# Minibinder mutations at the CobW interface

The target was the cobalamin biosynthesis protein CobW.

Target sequence: MTTWNLSETRNHLLICNGSSCLKRHGEEVTLAIREEITKRRADKLIHTTRTRCNGRCADACIVIVYPEGLWYQGVTPELGRTLVRKLLSGEQLEDNLLYSFDRHFQATGISSAGTEKC

Starting minibinder: GYSESDYIFILFTELAMRSGKRELYQRFVQLFEEINENPELSEEEREEKEEEFLKIARELAKLA

A model of the two together, with the target as the first chain:
Amino acid sequence: MTTWNLSETRNHLLICNGSSCLKRHGEEVTLAIREEITKRRADKLIHTTRTRCNGRCADACIVIVYPEGLWYQGVTPELGRTLVRKLLSGEQLEDNLLYSFDRHFQATGISSAGTEKC
Amino acid sequence: GYSESDYIFILFTELAMRSGKRELYQRFVQLFEEINENPELSEEEREEKEEEFLKIARELAKLA
């Protein structure tokens, strides 16, 4: 794993590998994203981490893009490749975006009592 | 449980990236990835890394 130099990281992608996402080809999504990053020679700019979720990512693979706070649902291998290309071109992938507003969860219709991040 | 560290990582990675504290961000990520990807960790090693991971999460929370 060559994740040790994060000093140049511009985007950090969290790729769901929970049970629901694995049923929807989550490993293929992870590989497709990582392959596209390497193909574009962007390993220093885009870091990826596999996460486990509670299995409630529905029938889709969740990918989160930081620091922007963009959450994508239903990510397939090809959509993942497109996401990488959009990130590098400075464009925002609009398809399958679950929420994308400011740093406040409530702006997307998801509400969290107590704290902004919980 | 096992999902608690995932929630913490998901919630605090944005803050870690924006903090400007490069070593803290890197250690936070390293700990998470080791806890979740290294099958060789003993239970004792895992507990130690989880404690450090949570300590870093608390430090990041003070920055918010």

All structures and binding effects described here were computed, not measured.

## Helix 1 and its neighbours along the target's strands

The first design carried E14Q, in the binder's helix 1. Glu14 had rested against target Tyr66 and Pro67 and formed a salt bridge with Lys117. The modelled interaction got stronger, and this became the current lead. Gln14 kept the packing but traded the salt bridge for hydrogen bonds to the backbone of target Pro67 and Phe101, probably because an amide can donate hydrogen bonds where a carboxylate cannot.

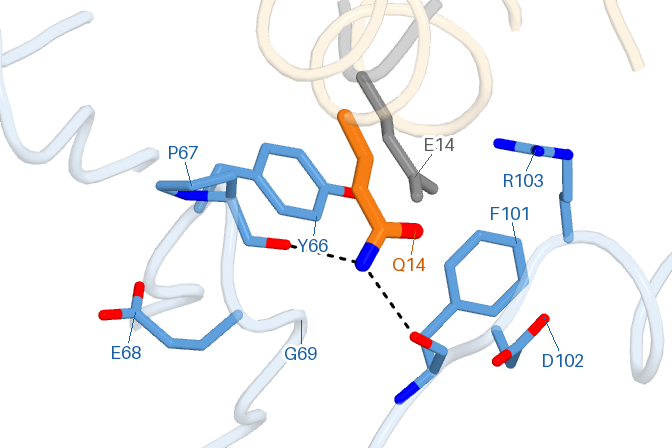
E14Q beside target Tyr66, Pro67 and Phe101, with the old side chain gray, the new one orange and target residues blue. Each close-up shows one of several predicted models, with close polar atoms joined by dashes; the discussion ignores those that don't recur across predictions.

Y7H+V29L changed both helices. Tyr7 had no consistent target partner, while Val29 in helix 2 touched target Leu6 and His12. Predicted binding was far worse. The binder could not be placed reliably, so no contacts explain the drop or single out either mutation.

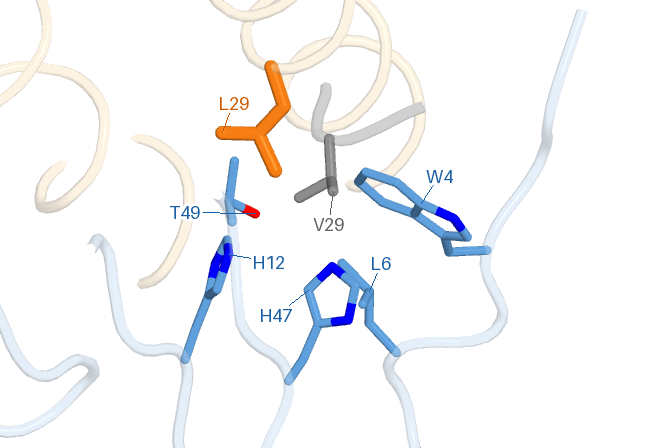
V29L near target Leu6 and His12.

Next came F9Y+Q14V. Phe9 lay against target Leu14, Thr49 and Thr51, and Gln14 bonded to the target backbone at Pro67 and Phe101. The modelled interaction became much weaker, with no dependable bound structure. An added hydroxyl may be hard to bury, and valine's side chain cannot hydrogen-bond, so either could be responsible.

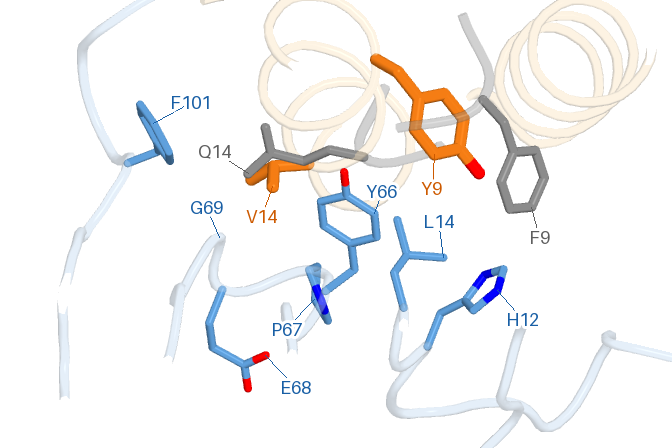
F9Y+Q14V with target Leu14, Tyr66, Pro67 and Phe101.

F9E put a carboxylate where the binder's ring had met target Leu14, Thr49 and Thr51. This design was predicted to bind far worse. Its placement was uncertain, but pressing a charge against leucine would plausibly be costly.

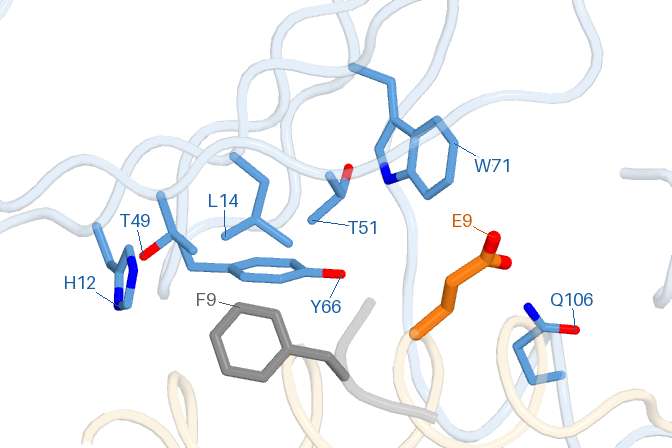
F9E overlaid on the lead's pose, near target Leu14, Thr49 and Thr51.

T13F+Q14V altered adjacent residues: Thr13, which touched target His12 and Tyr66, and Gln14, beside Tyr66, Pro67 and Phe101. Computed binding weakened sharply, and no convincing complex emerged. Phenylalanine may have crowded the site, though its effect cannot be separated from losing the glutamine.

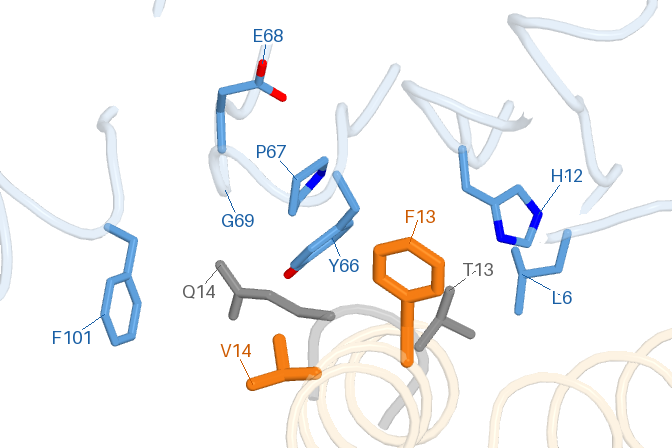
T13F+Q14V beside target His12, Tyr66 and Pro67.

Further along helix 1, M17F replaced a methionine that contacted target Asn11, His12, Tyr66 and Pro67. Predicted binding was about the same, so the lead kept methionine. Phe17 left His12 and reached target Thr9 and Arg10 while holding the other contacts, apparently an even exchange.

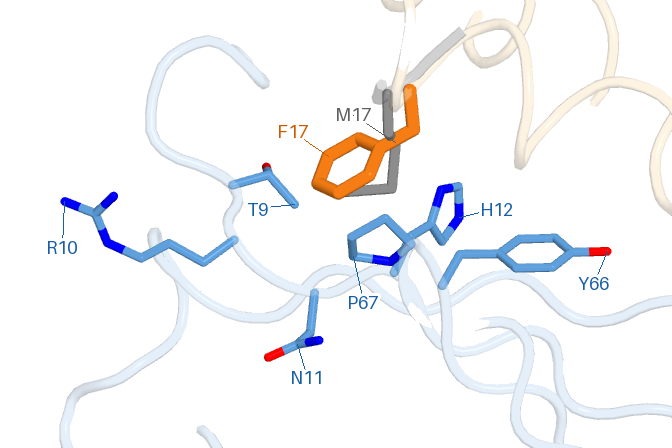
M17F among target Thr9, Arg10, Asn11, His12 and Tyr66.

## The surface around target Thr49, Thr51 and Leu14

F32Y added a hydroxyl to a helix 2 ring lying on target Thr49 and Thr51. The design was predicted to bind better and became the current lead, now E14Q+F32Y. Tyr32 touched the same threonines, while binder Asp6 lost its hydrogen bond to the backbone of target Arg52. These contacts do not explain the gain.

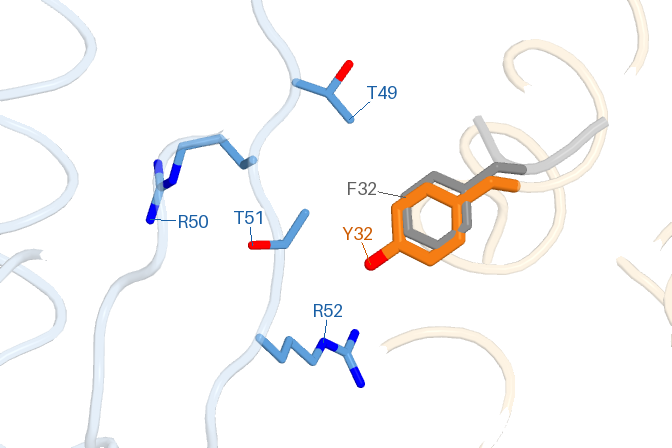
F32Y beside target Thr49 and Thr51.

F9L tried a smaller hydrophobic residue in place of the ring covering target Leu14, Thr49 and Thr51. The modelled interaction got weaker. Leu9 reached only Leu14, and binder Ile10 switched from target Leu14 to Ile64. Leucine seems to suit the nonpolar surface but lack the breadth to cover the threonines.

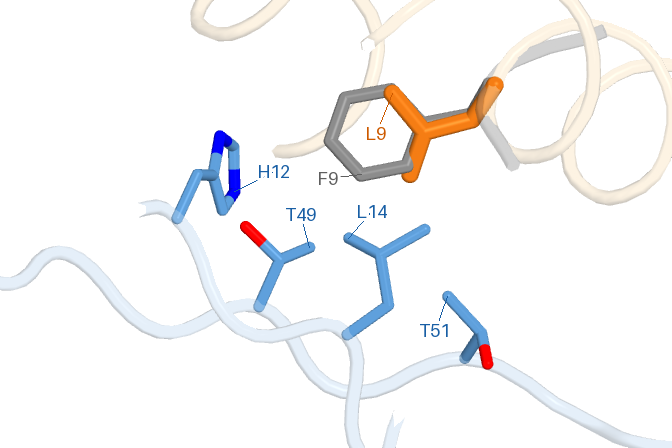
F9L facing target Leu14, Thr49 and Thr51.

In I10P, the residue replaced was an isoleucine nestled against target Leu14 and Trp71, with its backbone hydrogen-bonded to Tyr66. Predicted binding fell steeply. Pro10 retained that bond but none of the packing. Lost hydrophobic contact is a likely cause, and proline may also have strained helix 1.

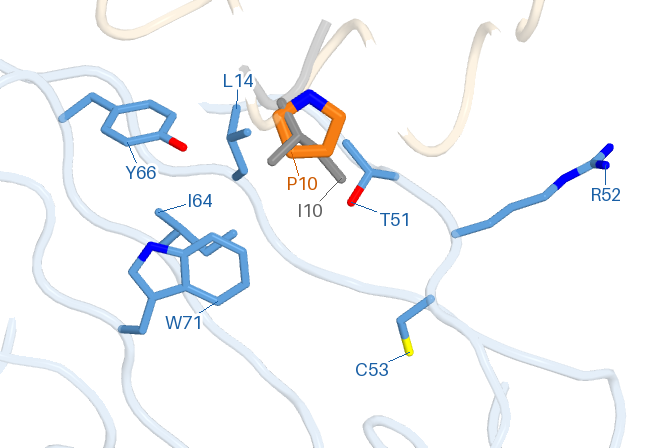
I10P near target Leu14, Tyr66 and Trp71.

## Helix 2 and the target's N-terminal stretch

Q26W replaced a glutamine that touched target Leu6 and hydrogen-bonded to the backbone of Trp4 and Leu6. The modelled interaction hardly changed, and the mutation was not kept. Trp26 spread across target Trp4, Asn5 and Leu6 but bonded only to Trp4, so extra packing may have offset the missing bond.

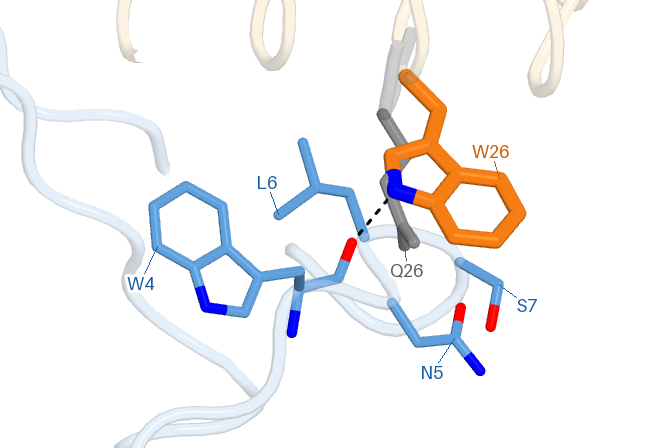
Q26W along target Trp4, Asn5 and Leu6.

M17L+R22I changed the methionine beside target Asn11, His12, Tyr66 and Pro67, and an arginine that touched target Ser7 and bonded to the backbone of Leu6 and Thr9. The pair was predicted to bind much worse. The binder shifted, leaving Leu17 on target Tyr66 alone and Ile22 on Leu6. Both shorter side chains may have lacked reach, though their shares are unknown.

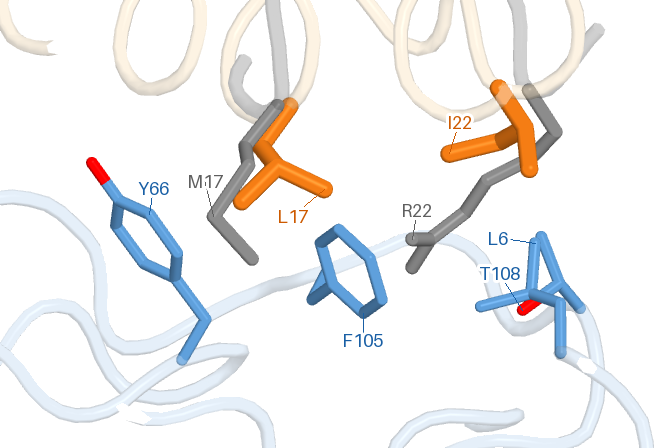
M17L+R22I near target Leu6 and Tyr66, with the old binder superimposed on the new pose.

Y25L+E33Q followed. Tyr25 sat against target Leu6 and His12 and hydrogen-bonded to the histidine, while Glu33 bonded to target His47 and Thr49. The computed interaction was far weaker. Leu25 touched only Leu6, and Gln33 only target Trp4. The vanished hydrogen bonds offer a likely reason, but this design could not show which mattered.

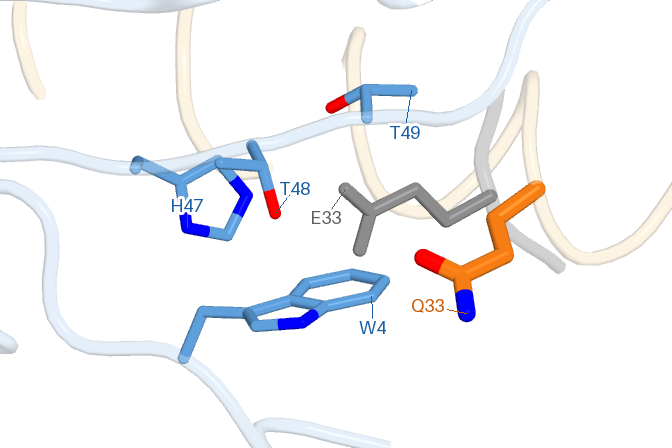
E33Q with target Trp4, His47 and Thr49.

## The binder's N-terminal loop and the helical face

Y2M+E33D combined a loop mutation, where Tyr2 touched target Arg52, Cys53 and Asn54, with a shortening of the glutamate bonded to target His47 and Thr49. Predicted binding stayed roughly level, and the lead was unchanged. Met2 retained Arg52 and Cys53, while Asp33 contacted only target Trp4. Glu33's bonds may therefore be dispensable, unless methionine compensated.

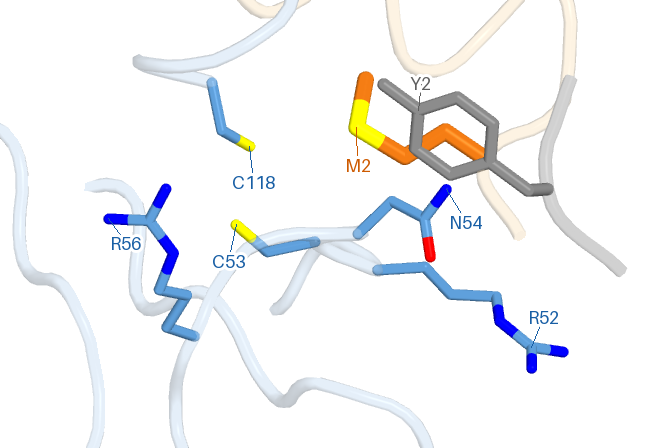
Y2M beside target Arg52, Cys53 and Asn54.

F9Q placed a neutral amide where phenylalanine had covered target Leu14, Thr49 and Thr51. The modelled interaction weakened greatly, leaving no trustworthy arrangement to inspect. Alongside F9E and the milder F9L, this suggests that both hydrophobicity and ring size matter here.

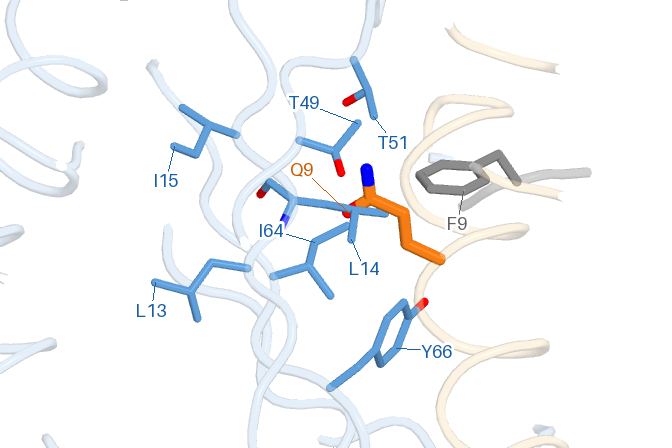
F9Q overlaid on the lead's pose, near target Leu14, Thr49 and Thr51.

Y2M+Q30D again replaced the tyrosine on target Arg52, Cys53 and Asn54, together with a helix 2 glutamine that only grazed target Met1, Thr2 and Trp4. Predicted binding improved, and both mutations joined the current lead. Met2 lay on Cys53 and Asn54, Asp30 brushed target Thr3 and Trp4, and binder Asp6 gained a salt bridge to target Arg52. That bridge may have helped, but it also appeared with Q26W without a net gain. Neither mutation can take sole credit.

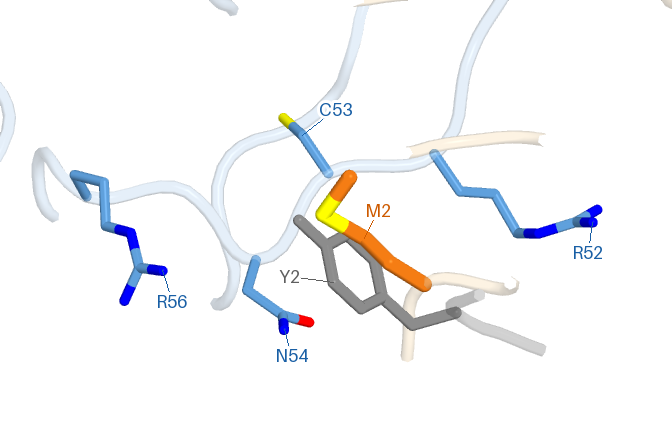
Y2M near target Arg52, Cys53, Asn54 and Arg56.

Y25L, on its own, removed the ring that contacted target Leu6 and hydrogen-bonded to His12. The design was predicted to bind far worse. Leu25 scarcely reached Leu6, and binder Arg18 lost its salt bridge to target Asp102. Losing this tyrosine's packing and hydrogen bond could thus account for the Y25L+E33Q result too.

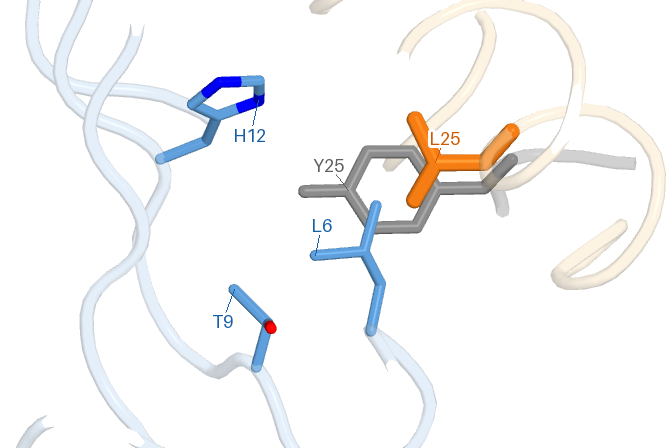
Y25L facing target Leu6, Thr9 and His12.

M2Y+I10W restored tyrosine where Met2 touched target Cys53 and Asn54, and enlarged the isoleucine resting on target Leu14 and Trp71. The modelled interaction got much weaker. Tyr2 touched only Cys53, while Trp10 kept Leu14 but exchanged Trp71 for target Thr51 and Asn54. The indole may have been too bulky for isoleucine's niche, although the reversion could have contributed.

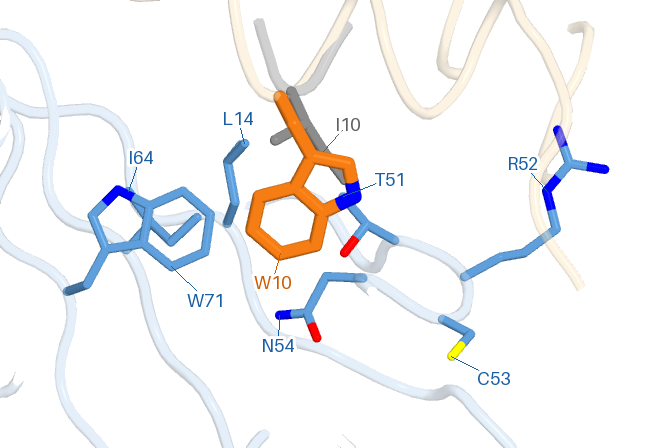
I10W among target Leu14, Thr51, Asn54 and Trp71.

## The whole interface

The best design overall carried Y2M+E14Q+Q30D+F32Y. It was predicted to bind far better than the start, with a confidently modelled interface.

Its sequence: GMSESDYIFILFTQLAMRSGKRELYQRFVDLYEEINENPELSEEEREEKEEEFLKIARELAKLA

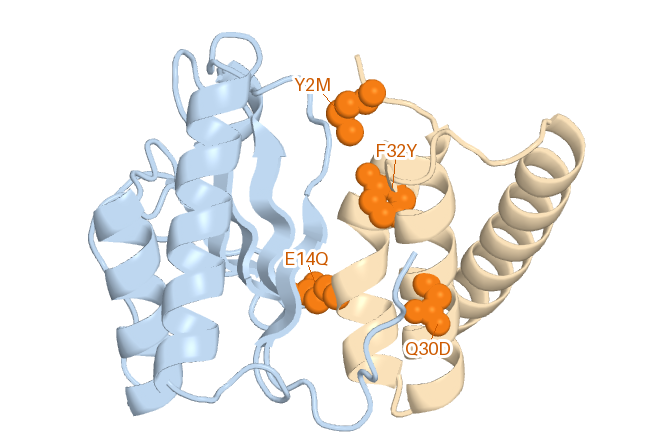
The final complex, with the target pale blue, the binder pale orange and side chains that differ from the start as orange spheres.

On helix 1, the predictions favor a hydrophobic centre: phenylalanine at position 9 across target Leu14, Thr49 and Thr51, and isoleucine at 10 against Leu14 and Trp71. Nearby, glutamine at 14 suits the target backbone better than glutamate, and position 17 accepts methionine or phenylalanine.

On helix 2, they favor tyrosine at 25 for target Leu6 and His12, and tyrosine at 32 over the threonines. Position 26 tolerates glutamine or tryptophan. Binder Met2 and Asp30 are supported only as a pair.

The predictions argue against polar or smaller residues at 9, proline at 10 and leucine at 25. They also caution against extra bulk at 10, 13 or 29, valine at 14 and shorter side chains at 17 and 22, though that evidence comes only from combined mutations.